Researcher: The target is a fibronectin type III domain-containing protein from Hymenobacter terricola, possibly just one domain of it: TSAALSWLAPAAGGSTFSVIYGLAGFVPPAGGTVVTGIGTNSTTLTGLTPDTAYGFYVQQVCAGANGNSTLAGPFPFRTLLTAPLNDEPCGATPLGSALLTGSNAGATTSVQAGITTPACSPAAFPKDVWFAFTPTGPSTTFTVTGGPAGMLRVFTSPDCSAGPFAQVFCASSGGNNTAISGPVAVNGLAAGQRYYVAVSGYGSSDATGAFTIAGTSLVATSGRA

The starting design is an 89-residue minibinder: GFDPDDAVRSLNFSDDDDDWSVYLFADGSIYLVRDEDGDLSVYELDDDVTPDNGETFEFDDPDDGDPVEITIWYNKDTGTLIVVLVSDD

Co-folded model of the target and the binder:
């Protein structure tokens, strides 16, 4: 993980810059890492921990004993989460009869052909994670818990990457940060056929995190053909 | 209208796929510009961007799904402009 830093300052010629960075709330120089001798107006911080709050300061370093500016800062930023393994349909977690724990922390909106906006939610950019299953009969019932599980969609697709996906079911909680209440019955399924399940929050800005999912009348199946 | 030739200061930076620019105009307006192989997207910053309250833009990369977050701070008293671009590498 990394952060690319850039700046413009009212600089006198012949100066360099120093950057001091560290975990959010640090007071320079304690707890920070210093990058010196920057002859440009940018630097890239590498080796950062995902989903972690940092801060940085920038100082202009001029020639002579009294040349350094006051530190500008703190400038807070947070590194992004690593996307879940099942962020996309090809990585779908096989969903069998056992209760699964999952998380959509770090999830991105899936864009494979045929994955359109949800039919049952206002989310334009759902942060979805994927499961795959094969029903053993014409109906499967899902139960979810946890606020991030506010929408459940079921798709068919001949190919996990190229699609085209077709949405065959959509259920939602009807409210932000709220799990779907009660069992969700999905009917009209073809036994033996692979289906994909996408779980996300009701709204695009819902909090992400841990949830559970369980299904009936199904066997676990890989998302890959 | 937005005209980069009228900007008084500019800052260019890149991620793996795109070129980005921030333009500052004499009236204090600030624009973030994304250049996708000549296709420009222009985003005007709010007037209340300060050293204590940066403005954050969030972008999902539709081609490969890699999100990008850009935060911009501006101190009108010193002329200091700060940009951080965070990506999932």

How does it sit?

Modeller: Every structure and binding outcome here is computed, not measured. The binder's seventh strand pairs with a target strand: binder Leu81, Val83 and Leu85 form backbone hydrogen bonds with target Leu8, Ser6 and Ala4. Binder Ile82, Val84, Val86 and Trp73 cover a hydrophobic patch around target Phe56, Phe75 and Phe77. On the binder's first strand, Arg9 and Leu11 rest against target Leu8.

Researcher: The first trial changes binder glycine 65 to asparagine and leucine 85 to proline. The loop glycine grazes target Thr108, and the leucine pairs with target Ala4. Would the binder hold on more firmly?

Modeller: No, it is predicted to hold far less firmly, and no reliable pose emerges. Proline lacks a backbone amide hydrogen and probably disrupts the strand pairing, though the asparagine may contribute.

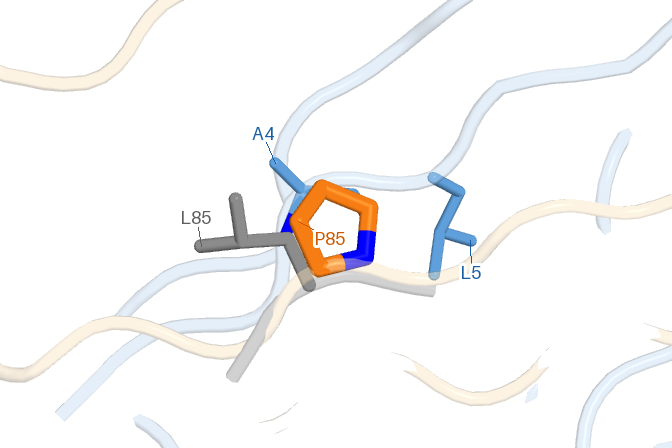
Leucine 85 to proline, overlaid on the earlier pose near target Ala4 and Leu5, with the old side chain gray, the new orange and target residues blue. In every panel, a dashed line is a polar contact in that particular model; the text follows the consensus of the predictions, so the two can differ.

Researcher: On the binder's first strand, Arg9 touches target Leu8 and bonds to the Ala9 backbone, while Ser10 skims that leucine. Will the target be bound less tightly after changing arginine 9 to valine and serine 10 to leucine?

Modeller: Yes, far less tightly in the prediction. Val9 makes no lasting contact, Leu10 only brushes target Leu8, and binder Leu11 loses its contact there, although Ile82 gains target Trp7. Valine is probably too short to replace arginine.

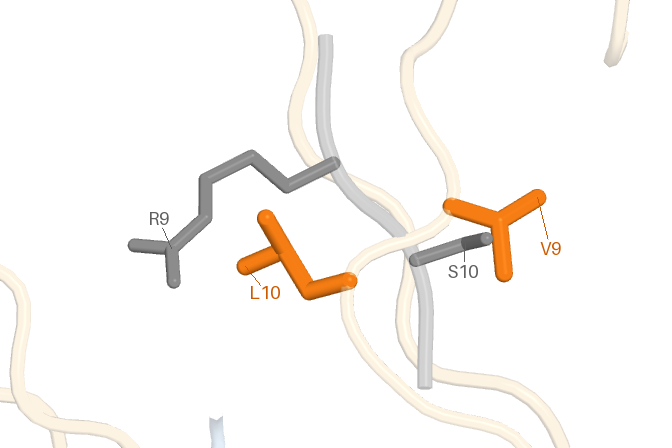
Arginine 9 to valine and serine 10 to leucine, with the old binder overlaid on the new pose and no target residue near enough to draw.

Researcher: Binder Phe13 grazes target Ser6, and Val84 nestles against target Leu5, Phe56 and Phe77. Verdict on phenylalanine 13 to leucine with valine 84 to glycine?

Modeller: Strongly detrimental, by prediction, with no dependable pose. Glycine plausibly leaves a hydrophobic gap and loosens the strand, but its effect is not isolated.

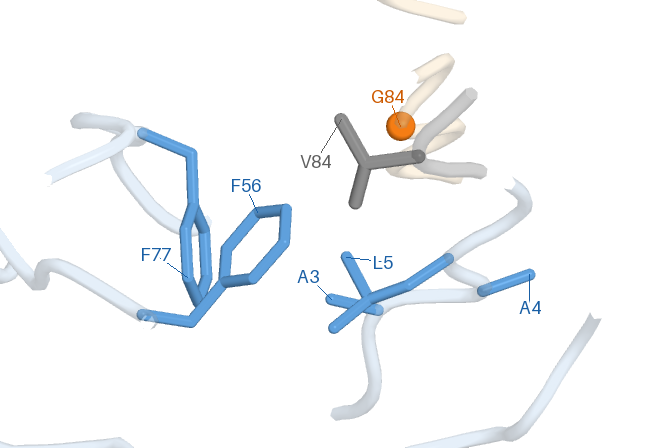
Valine 84 to glycine, beside target Leu5, Phe56 and Phe77.

Researcher: Binder Ser87 lightly touches target Ser2 and Leu80, and Asp88 skims target Leu80 through Ala83. Is it true that serine 87 to proline with aspartate 88 to arginine would leave binding unaffected?

Modeller: No, predicted binding rises, and this becomes the running best. Arg88 bonds to the backbones of target Leu81 and Gly106, binder Asp89 gains bonds to target Thr1, and Pro87 makes only glancing contacts. The pair seems to anchor the binder's tail.

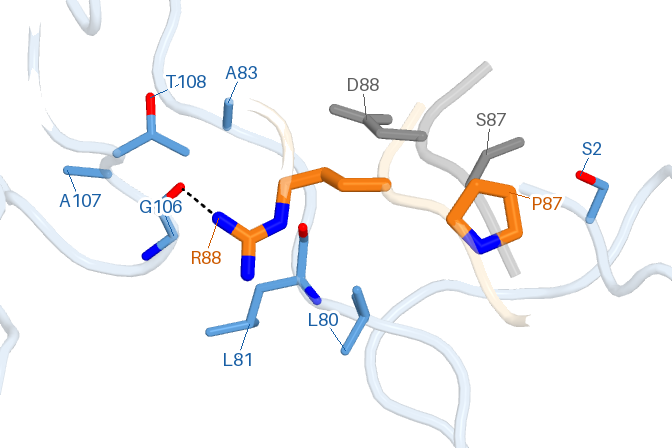
Serine 87 to proline and aspartate 88 to arginine, near target Ser2, Leu80, Leu81 and Gly106.

Researcher: In a binder loop, Pro62 leans on target Val111, while Asp89 now holds target Thr1. Any benefit from proline 62 to phenylalanine with aspartate 89 to arginine?

Modeller: None, the pair is a large predicted liability. With the pose uncertain, either lost loop rigidity or the tail's reversed charge could be responsible.

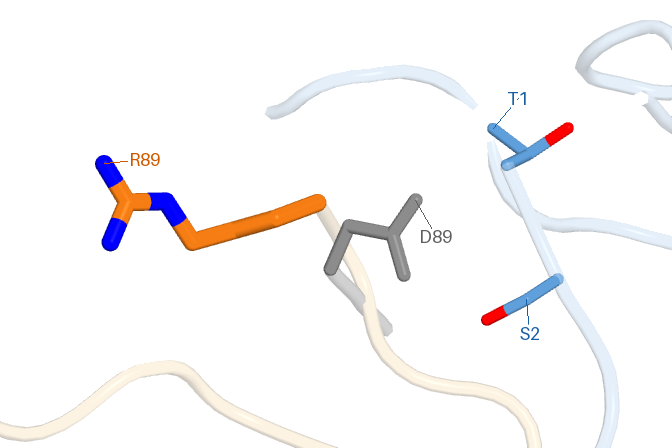
Aspartate 89 to arginine, near target Thr1 and Ser2.

Researcher: Binder Leu32, on the third strand, has no stable target contact, and loop residue Pro67 rests on target Thr108. Does leucine 32 to isoleucine with proline 67 to glutamate improve on the running best?

Modeller: No, modelled binding declines sharply. Ile32 stays uninvolved, and Glu67 merely grazes target Leu80. Binder Arg9 loses its bond to target Ala9, and Val86 leaves target Phe77. Removing the proline may unsettle the wider fit.

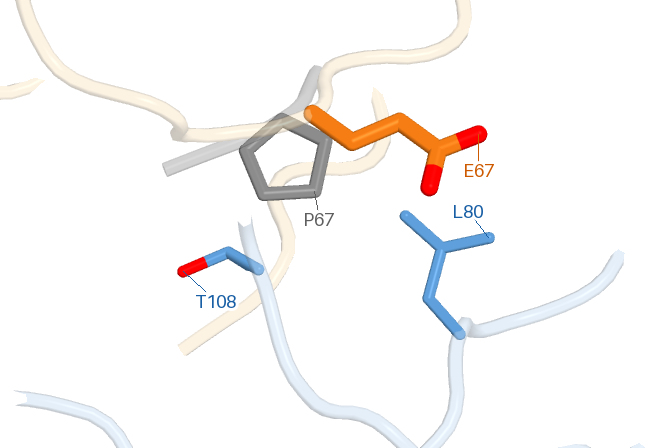
Proline 67 to glutamate, near target Leu80 and Thr108.

Researcher: Binder Ile82 sits against target Phe56 and Phe75, and Pro87 brushes target Ser2, Ala3 and Leu80. With isoleucine 82 to alanine and proline 87 to aspartate, would the hold be firmer?

Modeller: No, it is predicted to be weaker. Ala82 keeps only target Phe75, Asp87 makes little contact, and binder Asp89 loses its bonds to target Thr1. Both thinner packing and a looser tail may matter.

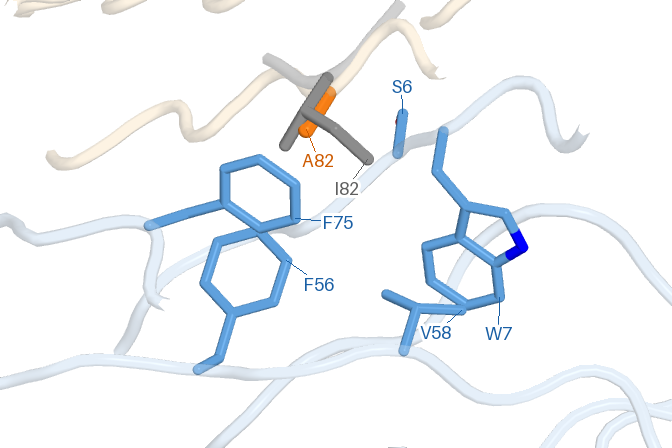
Isoleucine 82 to alanine, beside target Trp7, Phe56 and Phe75.

Researcher: Will binding be less tight after changing serine 10 to proline and isoleucine 82 to arginine? The serine skims target Leu8, and the isoleucine covers target Phe56 and Phe75.

Modeller: Yes, computed binding is far weaker, without a trustworthy pose. Proline could distort the first strand, and burying arginine's charge among aromatic rings is probably costly.

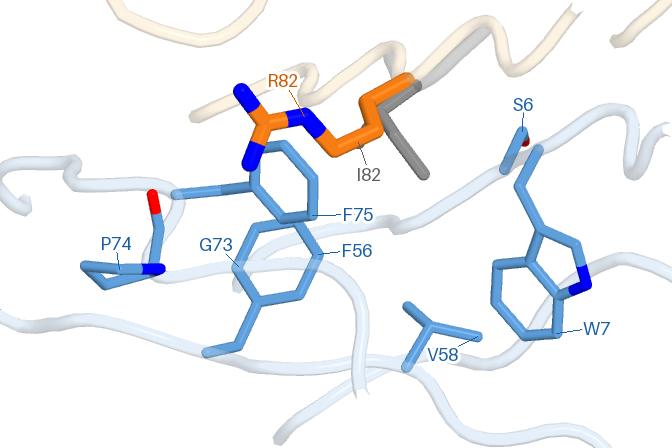
Isoleucine 82 to arginine, overlaid on the earlier pose near target Trp7, Phe56 and Phe75.

Researcher: Binder Pro62 touches target Val111, and Pro87 grazes target Ser2, Ala3 and Leu80. Verdict on proline 62 to valine with proline 87 to leucine?

Modeller: Highly detrimental in the prediction. Leu87 adds a backbone bond with target Ser2, but Val62 has no lasting contact, and binder Arg88 loses both its hydrogen bonds to the target. Longer strand pairing apparently cannot offset those losses.

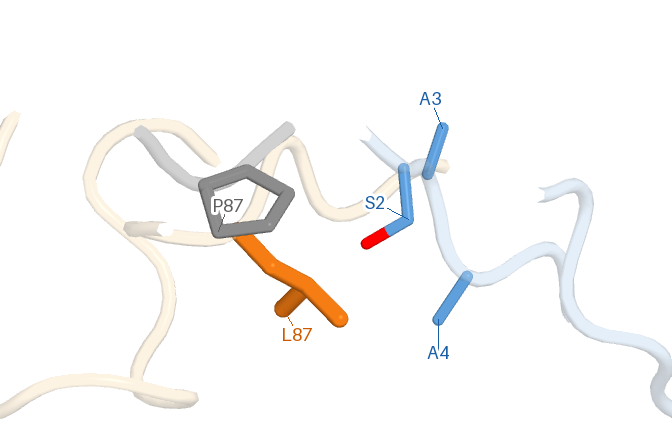
Proline 87 to leucine, beside target Ser2, Ala3 and Ala4.

Researcher: Binder Phe13 brushes target Ser6, and Val83 pairs with that serine's backbone. Would phenylalanine 13 to leucine with valine 83 to leucine leave binding unaffected?

Modeller: No, expected binding drops steeply, and the pose is unreliable. The contacts do not explain this. Both trials containing Leu13 fare badly, so Phe13 may support the binder's fold, but neither isolates it.

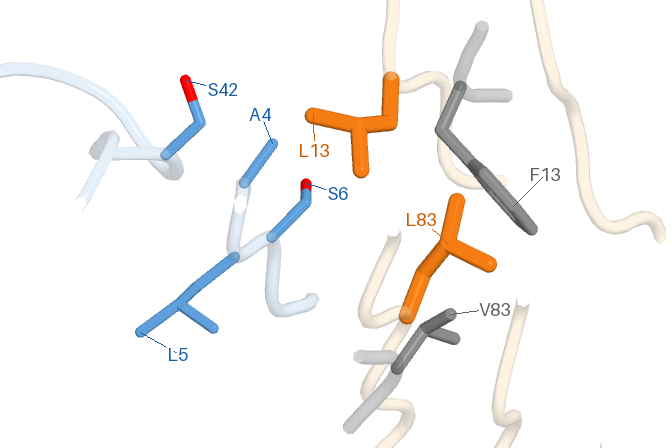
Valine 83 to leucine and phenylalanine 13 to leucine, near target Ala4, Leu5, Ser6 and Ser42.

Researcher: Binder Leu81 pairs with and presses against target Leu8, and Leu85 pairs with target Ala4. Any benefit from leucine 81 to phenylalanine with leucine 85 to glutamate?

Modeller: None, predicted binding is much worse. Both backbone pairings survive, but Phe81 lacks the packing against target Leu8, and binder Arg9 loses its bond to target Ala9. Side-chain fit seems to matter even when pairing is intact.

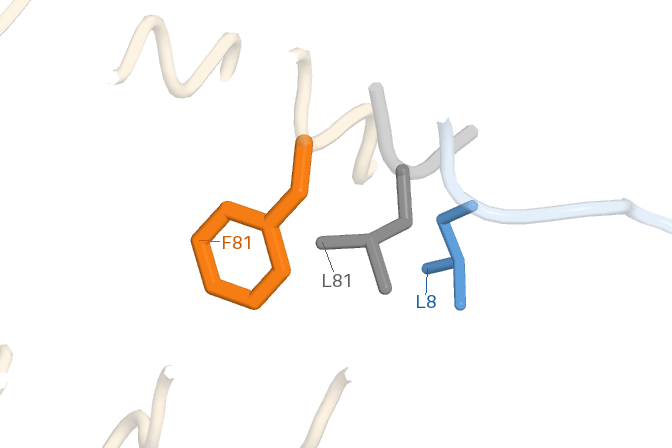
Binder leucine 81 to phenylalanine, beside target Leu8.

Researcher: Binder Pro87 touches the target only lightly, while Arg88 bonds to target Leu81 and Gly106. Does proline 87 to glutamate with arginine 88 to tyrosine improve on the running best?

Modeller: No, modelled binding declines greatly. Glu87 stays peripheral, and Tyr88 keeps both bonds and adds packing. However, binder Val86 loses target Phe77, and Asp89 loses some contact with target Thr1. The bulky ring may displace its neighbours.

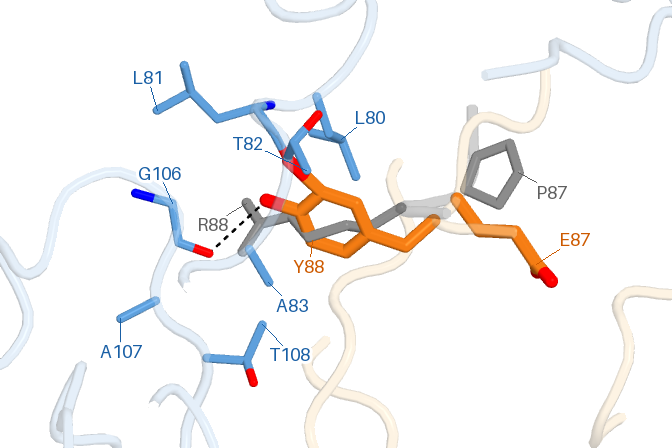
Arginine 88 to tyrosine and proline 87 to glutamate, near target Leu80, Leu81, Gly106 and Thr108.

Researcher: Binder Thr78, in a loop, grazes target Pro10, and Arg88 has those same two bonds. Would threonine 78 to aspartate with arginine 88 to glutamine give a firmer hold?

Modeller: Yes, the predicted hold is firmer, and both changes join the running best. Asp78 settles against target Pro10. Gln88 keeps both bonds and contacts target Leu80 and Ala83, while binder Trp73 gains target Phe56. Those bonds evidently need no positive charge, though either change could supply the gain.

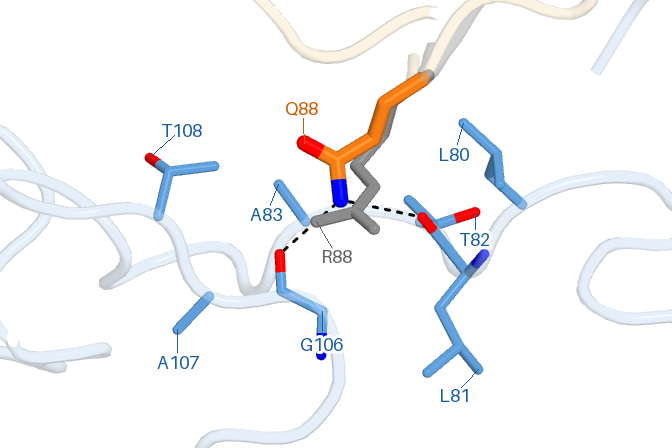
Arginine 88 to glutamine, near target Leu80, Leu81, Ala83 and Gly106.

Researcher: Binder Arg9 engages target Leu8 and Ala9, and Trp73, on the sixth strand, covers target Phe56, Phe75 and Pro76. Will binding loosen after changing arginine 9 to methionine and tryptophan 73 to methionine?

Modeller: Yes, by a large predicted margin. Met9 keeps target Leu8 but lacks the Ala9 bond, Met73 misses target Phe56, and binder Pro62 loses target Thr109, Val111 and Phe125. Methionine probably replaces neither arginine's hydrogen bonding nor tryptophan's broad ring.

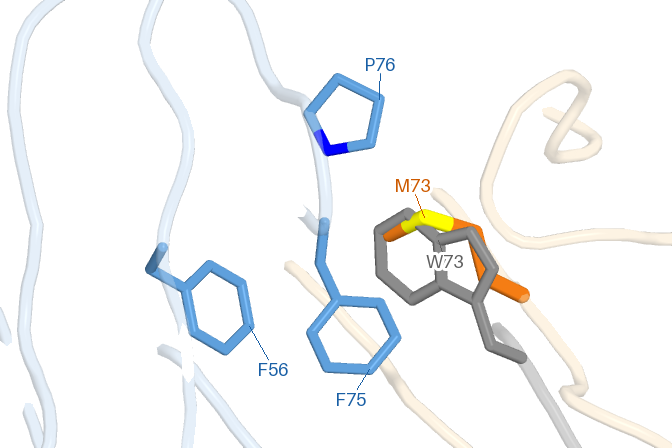
Tryptophan 73 to methionine, beside target Phe56, Phe75 and Pro76.

Researcher: Binder Asp61, in a loop, has no stable target contact, and Pro87 skims target Ser2 and Leu80. Verdict on aspartate 61 to histidine with proline 87 to glutamate?

Modeller: Beneficial in the prediction, so both are kept. His61 meets target Phe125, Glu87 only brushes target Leu80, and binder Val86 trades target Thr79 for Ala3 and Leu80, which binder Gln88 releases. Histidine's ring against phenylalanine's may help, but neither change is tested alone.

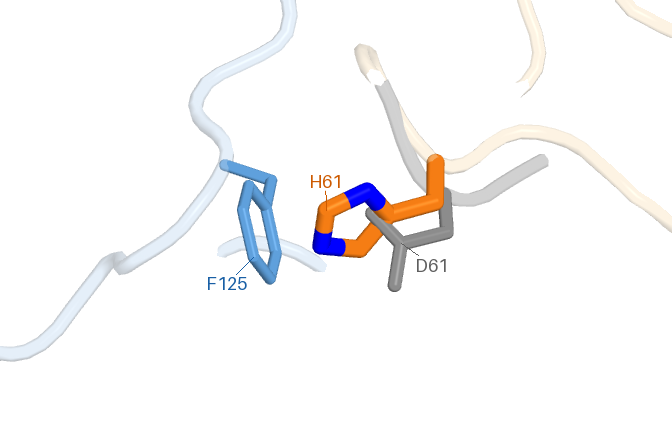
Aspartate 61 to histidine, beside target Phe125.

Researcher: Which design is best overall?

Modeller: That one, carrying His61, Asp78, Glu87 and Gln88. It is predicted to bind far better than the start, with a confidently modelled interface: GFDPDDAVRSLNFSDDDDDWSVYLFADGSIYLVRDEDGDLSVYELDDDVTPDNGETFEFDHPDDGDPVEITIWYNKDDGTLIVVLVEQD

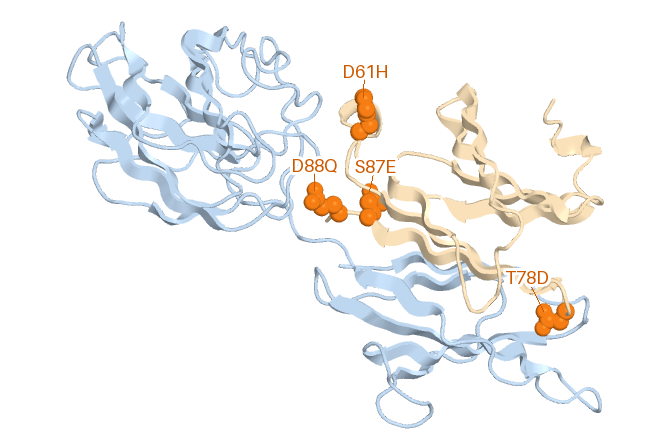
The final complex, with the target pale blue, the binder pale orange and side chains that differ from the start as orange spheres.

Researcher: What does this target want from a binder?

Modeller: The predictions favor an unbroken strand, with binder Leu81, Val83 and Leu85 pairing with target Leu8, Ser6 and Ala4. They favor branched hydrophobic side chains at binder positions 82, 84 and 86, plus a broad aromatic at 73, over the target's phenylalanine patch, with binder Arg9 and Leu11 around target Leu8.

At the edges, they favor binder Gln88 bonding to the target's backbone, His61 against target Phe125, Asp78 against target Pro10, and prolines retained at binder positions 62 and 67. Because changes come in pairs, individual preferences remain inferences. The predictions argue against proline or glycine within the paired stretch, a small or charged residue at 82, and extra bulk that costs existing contacts.